# Fitting a nanobody to a mixed surface on MIRO3

A surface that mixes oily and charged side chains poses a chemical problem: a binder has to cover the hydrophobic parts without leaving the neighbouring charges stripped of water and unpaired. This nanobody faced such a site on mitochondrial Rho GTPase 3 (MIRO3) from Arabidopsis thaliana.

Target sequence: RKVVQCFVFGPKNAGKSALLNQFIGRSYDDDSNNNNGSTDEHYAVNMVKEPGVISDTDKTLVLKEVRIKDDGFMLSKEALAACDVAIFIYDSSDEYSWNRAVDMLAEVATIAKDSGYVFPCLMVAAKTDLDPFPVAIQESTRVTQDIGIDAPIPISSKLGDVSNLFRKILTAAEN

Starting nanobody: QLQLQESGPGLVKPSETLSLTCTVSGGSISSGSYYWGWIRQPPGKGLEWIGHIWYSGRTYYNPSLKSRVTISVDTSKNQFSLKLSSVTAADTAVYYCAREGIWGDYFDSRGQGTLVTVSS

In silico complex, binder last:
């Protein structure tokens, strides 16, 4: 019934496209409309059923991969108007990936503040089946505490199940 | 329209410090949407990324050069700079300053480049 728009940020090769593909693989209605000619945006849509004690779980989750190509297009405040939750995916084995995701989060937060938009931000640690970069856990814990957000949510490509992430996205959107 | 212009000495003696400044016009260096970086091309070789800086002062450097590189930003002058210490002949190259978007994987602008020769 309610549609939750989740914007997916993160550096190249962090796992954004893999996440969207896993999400589509769980959907029977995988592309109702595709606006791929104007902004090079990538959408994934699925229904997410709430398993908890409250059964009002008939929600549509849209994952929108934010990619900017060709013309140096900046992320605009108008683009963020539809954002209900922002996630920032990084490769947990790559310190540069982590640092880039932190910078992206900081800039999104600045744009949102300047525009009067308020939405939760989540960090997602991808590729946790690989060895993390040195000090990854200490650094991510310290930074997320300093920013005032939750510790990064781990996902692993080997398990193929990201349902915990989708549940946390929906929970964040409700608050 | 955005313009980037390198400036600095074209000749540097071995063991000294190479110092270049990039002046940005037609855009603000204070934007959080962009990194400001340096790349170089040694004669007959491909492009090599040196590093970049965000307007906040946060830097990332090519690991092979990290011990010798300092990139800094002066937002009041709309400039950023490169210092490369302890140069050798291997550091002879055309140096470019460039803008890179933090949202994507490509440089959207760079300067004309300036040749820096390391020679006795």
């Amino acid at each position: 019934r309610k549609v939750v728009q989740c914007f997916v940020f993160g550096p190249k090769n962090a796992g954004k496209s893999a996440l969207l593909n896993q999400f589509i693989g769980r959907s029977y209605d995988d592309d109702s409309n595709n606006n791929n000619g104007s902004t090079d945006e990538h959408y994934a849509v699925n229904m997410v059923k709430e398993p908890g004690v409250i059964s009002d779980t008939d929600k549509t989750l849209v994952l929108k991969e934010v990619r900017i190509k060709d013309d140096g297009f900046m992320l605009s405040k108008e683009a963020l108007a539809a954002c209900d939750v922002a996630i920032f995916i990084y490769d947990s084995s790559d310190e540069y990936s982590w640092n880039r995701a932190v910078d992206m989060l900081a800039e999104v937060a600045t744009i949102a503040k300047d525009s009067g938009y308020v939405f939760p931000c989540l960090m997602v640690a991808a590729k946790t089946d690989l060895d993390p970069f040195p000090v990854a856990i200490q650094e991510s814990t310290r930074v997320t505490q300093d920013i005032g957000i939750d510790a990064p949510i781990p996902i692993s490509s080997k398990l193929g199940d990201v349902s915990n992430l989708f549940r946390k996205i929906l929970t964040a959107a409700e608050n | 329209q955005l313009q980037l212009q390198e400036s600095g000495p074209g000749l540097v003696k071995p063991s000294e410090t190479l110092s270049l400044t990039c002046t940005v016009s037609g855009g603000s260096i204070s934007s959080g949407s962009y990194y400001w970086g340096w790349i170089r091309q040694p004669p007959g070789k491909g492009l090599e990324w040196i590093g970049h800086i965000w307007y906040s002062g946060r830097t990332y450097y090519n690991p092979s050069l990290k011990s010798r590189v300092t990139i800094s930003v002066d937002t009041s002058k709309n400039q950023f700079s490169l210092k490369l210490s302890s140069v050798t002949a291997a550091d002879t190259a055309v140096y470019y300053c460039a803008r890179e978007g933090i949202w994507g994987d490509y440089f959207d602008s760079r300067g004309q480049g300036t040749l820096v020769t390391v020679s006795s």

Numbering runs sequentially along each chain, with no antibody scheme. All structures and effects on binding were computed from a model's assessment of the interface, and none was measured.

At the start, the nanobody's first two binding loops, CDR1 and CDR2, lay mainly along the target helix carrying Y96, R100 and D103. The third, CDR3, placed W103 among target F9, I68, L75, M104 and E107. Each round mutated the best design so far, called the parent.

## Round 1: W to F at position 103, G to N at 104, S to Y at 109

These CDR3 mutations were predicted to be helpful, and all were kept. The smaller F103 retained tryptophan's partners and added target V108. N104 traded glycine's backbone hydrogen bond with target R100 for a bond to the backbone of target I68, while position 109 stayed off the interface. A snugger ring or the new bond could explain the gain.

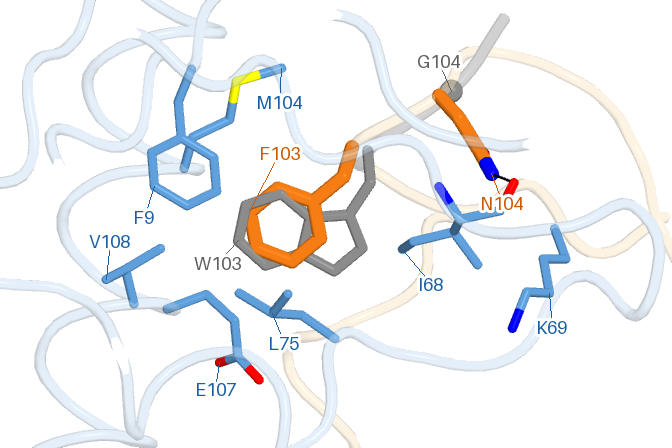
W to F at 103 and G to N at 104 near target F9, I68 and V108, with old side chains gray, new ones orange and target residues blue. In every panel, a dashed line is a polar contact in that particular model; a bond that most other predictions lack is treated as absent in the text.

## Round 2: S to T at position 30, G to S at 32, N to G at 104

This variant was predicted to bind far worse and was dropped. In CDR1, T30 made no lasting contact and S32 gained a hydrogen bond to target E107. Glycine at 104 gave up the bond to target I68 and returned to target R100. Its flexibility may have loosened CDR3, though the CDR1 mutations could also have contributed.

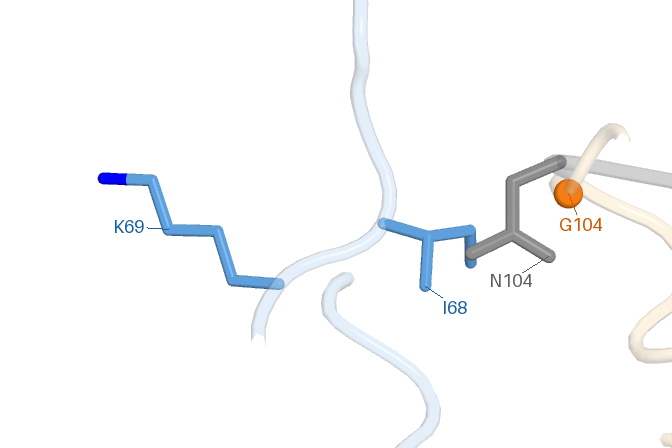
N to G at 104 beside target I68 and K69.

## Round 3: N to R at position 62, S to N at 67, N to G at 104

The combination was predicted to be very harmful, so the parent stayed. The nanobody could no longer be placed reliably on the target. Framework positions 62 and 67 had made no stable contact, so suspicion fell on G104, the mutation shared with round 2, although it was never tested alone.

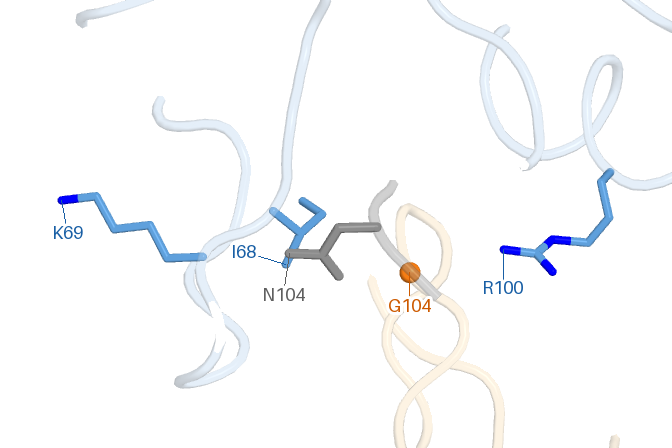
N to G at 104 with target I68, K69 and R100.

## Round 4: G to N at position 32, S to V at 33, H to Y at 52, D to H at 108

Predicted binding was far worse, and nothing was kept. In the parent, CDR1's S33 had touched target M74 and hydrogen-bonded to target E107, a bond that valine's side chain cannot make. The other positions had contributed little contact. With no trustworthy arrangement for the new complex, the cause remained open.

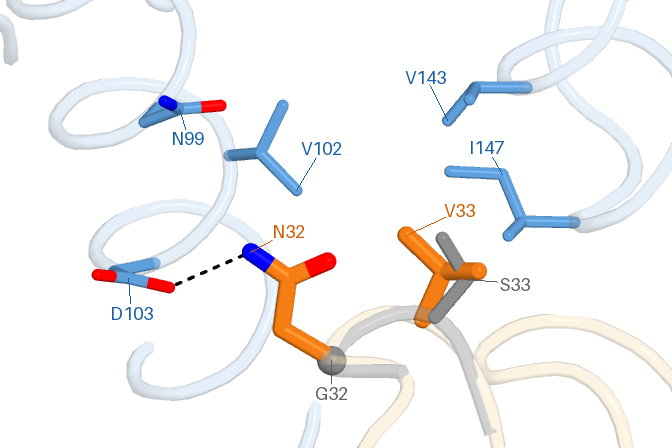
S to V at 33 and G to N at 32, with the old binder laid onto the new pose near target N99, D103 and V143.

## Round 5: G to T at position 101, N to D at 104, Y to W at 106, Y to S at 109

This design was predicted to bind slightly better and became the parent. T101, D104 and W106 all settled against target I68, and D104 preserved the hydrogen bond to its backbone. W106 still touched target D70 but lost tyrosine's bond to the backbone of target K69; S109 made no contact. Fuller burial of the isoleucine may have supplied the small gain.

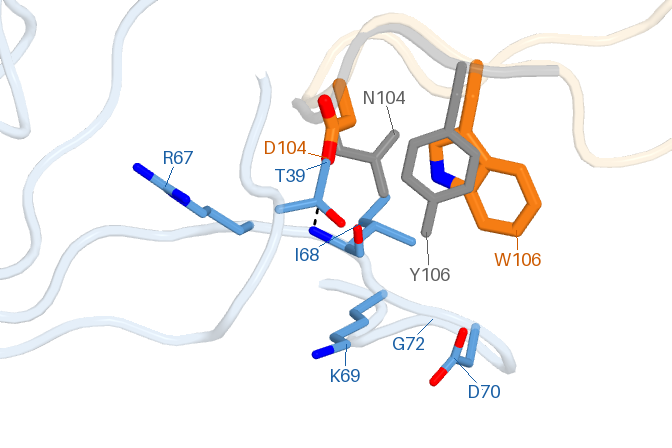
Y to W at 106 and N to D at 104 around target I68, K69 and D70.

## Round 6: S to N at position 67, T to R at 101, S to Y at 109

Together, these mutations were predicted to be harmful and were discarded. R101 left target I68 for target M74 and made a backbone hydrogen bond to target R100. Meanwhile, binder Y34 and Y35 lost contacts with those last two residues. Positions 67 and 109 stayed out of contact, so the rearrangement around arginine may have been costly in this loop.

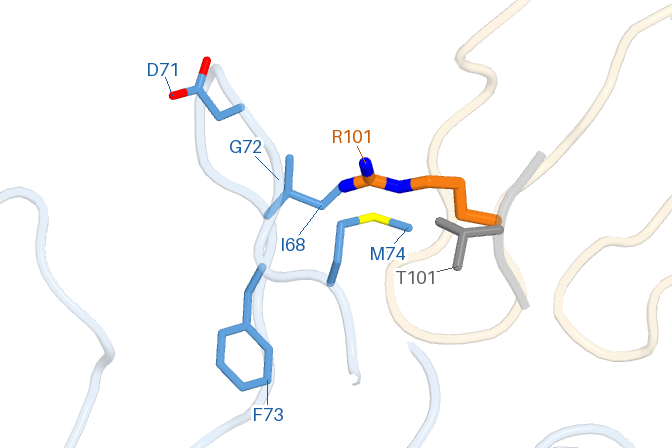
T to R at 101 near target I68, G72 and M74.

## Round 7: G to Y at position 32, F to K at 103

The pair was predicted to bind far worse, leaving the parent in place. No dependable binding geometry emerged. F103 had nestled among target F9, L75, M104 and V108, where burying a charged lysine would probably be expensive. A bulky tyrosine at 32, where glycine had only grazed target E107, might have added strain.

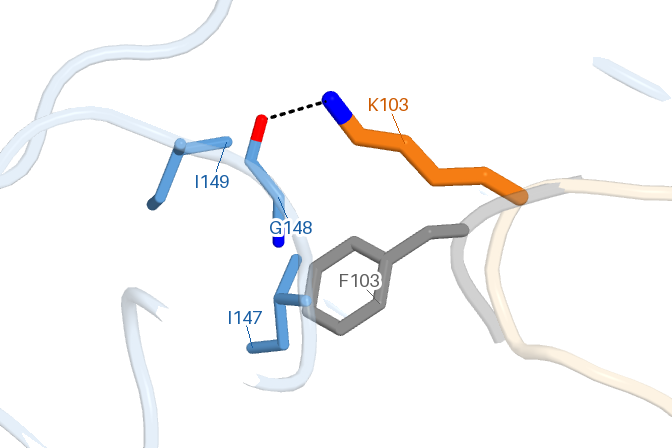
F to K at 103, with the old binder laid onto the new pose near target I147, G148 and I149.

## Round 8: T to R at position 101, D to E at 105, W to E at 106

This CDR3 set was predicted to bind better and was carried forward. E106 exchanged tryptophan's packing for a salt bridge with target K12. The longer E105 reached target P11 and hydrogen-bonded to the backbone of target K12. It lost aspartate's salt bridge to target R100, but binder E100 formed one instead.

R101 made its backbone bond to target R100 while staying against target I68, unlike in round 6. Matching acids to this basic patch plausibly helped, though no mutation was isolated.

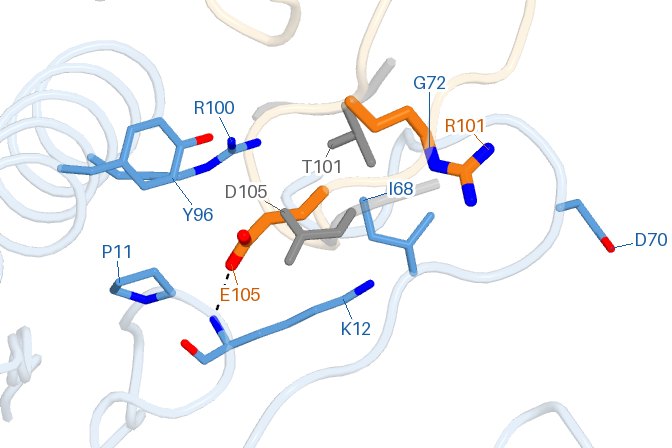
D to E at 105 and T to R at 101 with target P11, K12, I68 and R100.

## Round 9: R to T at position 101, E to Y at 106, S to Y at 109

The result was predicted to bind worse and was set aside. Y106 rested on target D70 but could not replace the salt bridge to target K12. T101 only brushed target I68 and R100, and Y109 scarcely reached the target. Losing the charge pair, arginine's contacts or both could account for the decline.

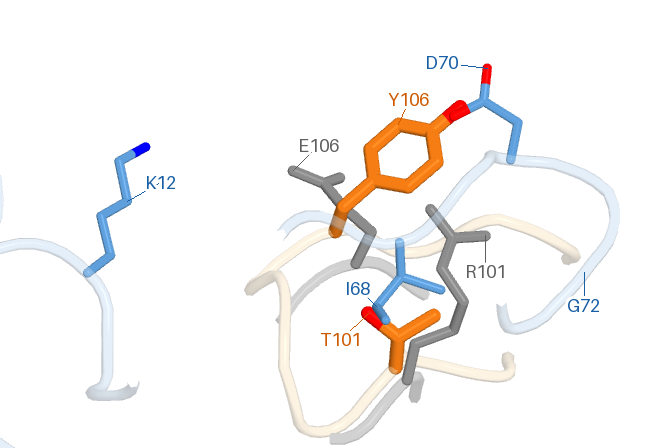
R to T at 101 and E to Y at 106 near target K12, I68 and D70.

## Round 10: Y to H at position 34, D to E at 104

These mutations were predicted to be harmful, and the parent stood. In CDR1, H34 touched target G72 but lacked tyrosine's hydrogen bond to the backbone of target D71. Binder S33 also lost its bond to target E107. E104 gained packing and a hydrogen bond at target I68, which aspartate had only skimmed in this parent.

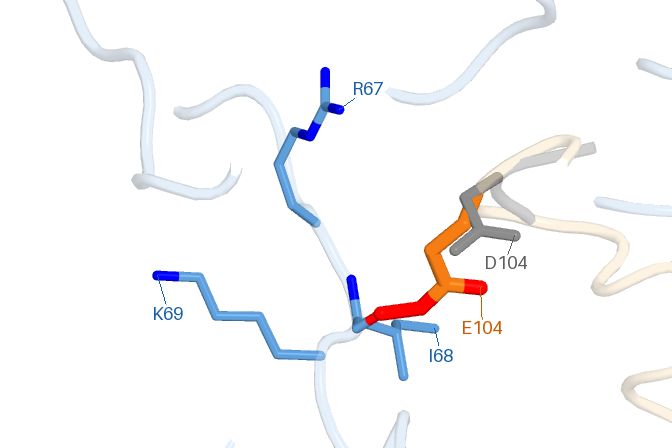
D to E at 104 beside target R67, I68 and K69.

## Round 11: D to E at position 104

Alone, this mutation was predicted to be harmless, but it brought no gain and was not kept. Glutamate carried the same charge on a longer arm and leaned more fully on target I68. Its neutrality suggested that the loss in round 10 came from H34, or from the two mutations together.

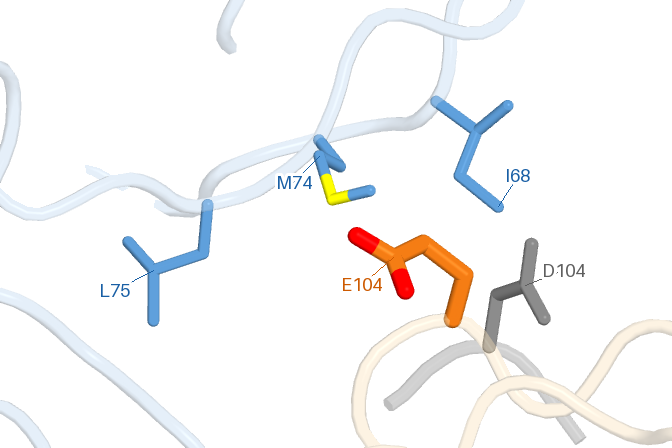
D to E at 104 with target I68, M74 and L75.

## Round 12: F to W at position 103, D to E at 104

This variant was predicted to bind worse and was dropped. W103 kept most of phenylalanine's partners but swapped target L75 for F73, while E104 formed a salt bridge with target R67. Since E104 alone had been neutral, the larger ring was the likelier cause, perhaps because it shifted how the loop sat.

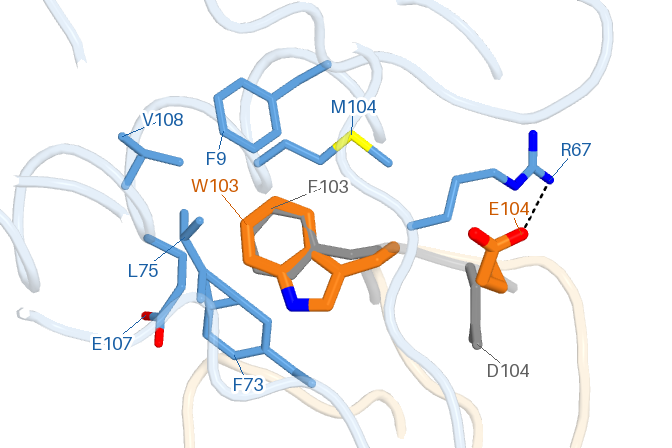
F to W at 103 and D to E at 104 among target F9, R67, F73 and L75.

## Round 13: F to H at position 103, E to Q at 105

The pair was predicted to be very harmful, and neither mutation survived. H103 stayed in the hydrophobic pocket but lost touch with target E107 and V108. Q105 lost target P11 and the bond to the backbone of target K12, and binder E106's salt bridge disappeared too. Both a polar ring in oily surroundings and a missing negative charge were plausible causes.

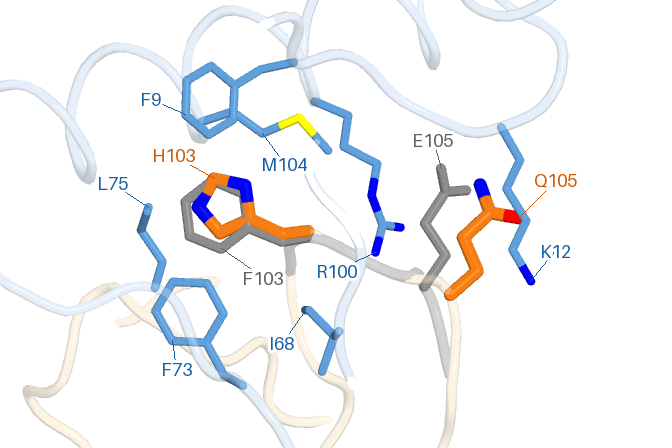
F to H at 103 and E to Q at 105 near target F9, K12, R100 and M104.

## Round 14: I to M at position 102

This single CDR3 mutation was predicted to be helpful and joined the parent. M102 kept the backbone hydrogen bond to target R100 and the packing against target D103 and M104, then extended to target E107. Methionine's longer, unbranched chain probably followed the helix surface more easily than isoleucine's.

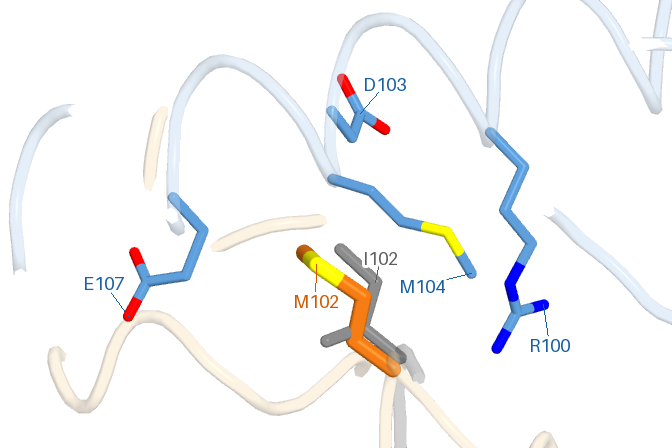
I to M at 102 against target R100, D103, M104 and E107.

## Round 15: H to F at position 52, W to Q at 54, Y to L at 60

With this CDR2, the nanobody was predicted to bind worse, so the parent remained. F52 drew away from target Y96, and Q54 lost most of tryptophan's packing against target D103 and A106. L60 still touched the helix but had no hydroxyl to bond with target D103 or the backbone of target N99. The original rings apparently offered a useful mix of broad surfaces and polar groups.

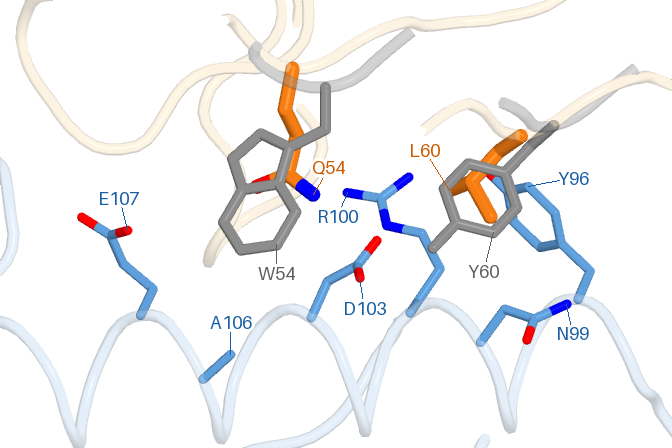
Y to L at 60 and W to Q at 54 along target Y96, N99, D103 and A106.

## Round 16: G to S at position 37

Predicted binding was about the same, and glycine was retained. Neither residue at this CDR1 position held a contact with the target. Binder Y60 switched hydrogen-bond partners and a few packing contacts shifted, with no apparent net effect.

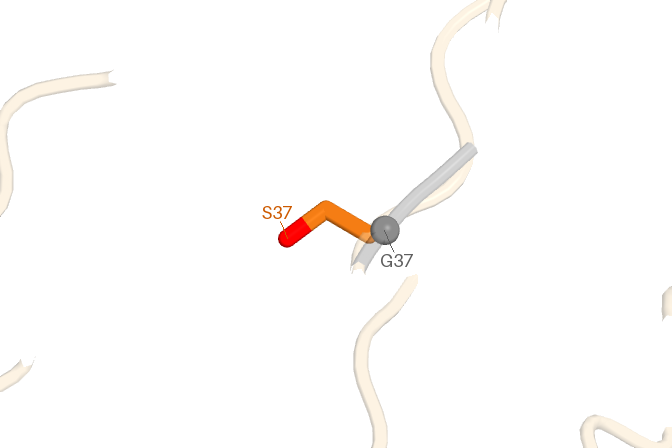
G to S at 37, with no target residue near enough to draw.

## Round 17: D to E at position 104

Tried on the M102 parent, this mutation was again predicted to be harmless and was not adopted. E104 touched target M74 as well as I68, while binder E106 lost its salt bridge to target K12. The gains and losses may have cancelled out.

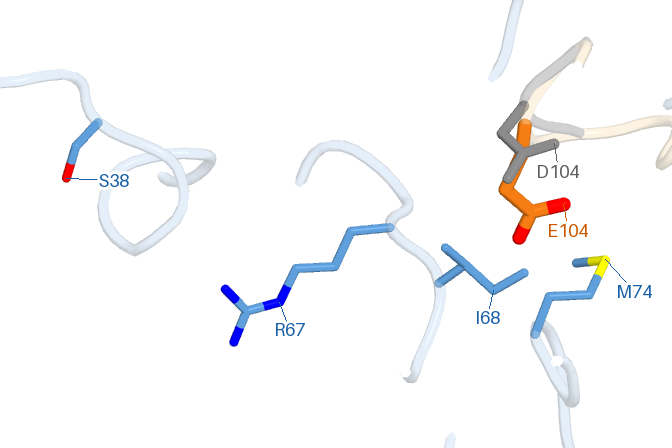
D to E at 104 near target R67, I68 and M74.

## The final design

The best design came from round 14 and was predicted to bind far better than the start, with a confidently modelled interface. All its mutations lay in CDR3: G to R at position 101, I to M at 102, W to F at 103, G to D at 104, D to E at 105 and Y to E at 106.

Final nanobody: QLQLQESGPGLVKPSETLSLTCTVSGGSISSGSYYWGWIRQPPGKGLEWIGHIWYSGRTYYNPSLKSRVTISVDTSKNQFSLKLSSVTAADTAVYYCARERMFDEEFDSRGQGTLVTVSS

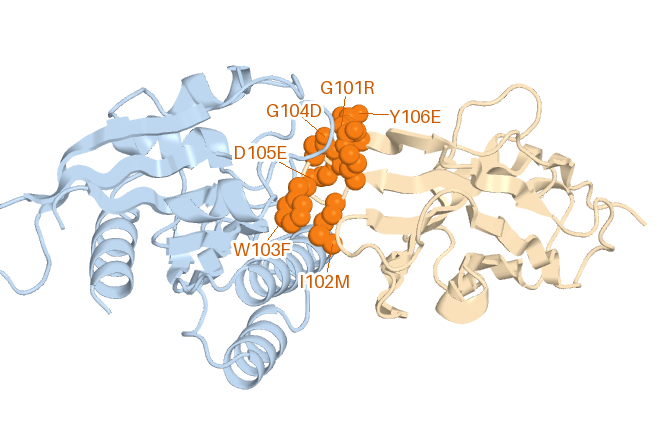
The final complex, with the target pale blue, the binder pale orange and side chains that differ from the start as orange spheres.

## What this target wants from a binder

The predictions favored a hydrophobic centre in CDR3, with phenylalanine at 103 against target F9, I68, M104 and V108, and methionine at 102 along the helix. Beside it, they favored glutamates at 105 and 106 facing target K12, accompanied by R101, while binder E100 paired with target R100. Position 104 accepted aspartate or glutamate near target I68, and asparagine had served there earlier.

Outside CDR3, the favored designs kept S33 bonded to target E107, tyrosine at 34, and Y35, H52, W54, R58 and Y60 supplying packing and polar partners from target Y96 to A106.

The predictions argued against a larger, more polar or charged residue at 103, glycine at 104, removing the acids at 105 and 106 once both were in place, and replacing the CDR2 rings. Each of those warnings came from combined mutations, making them less certain than the isolated predicted gain from methionine at 102.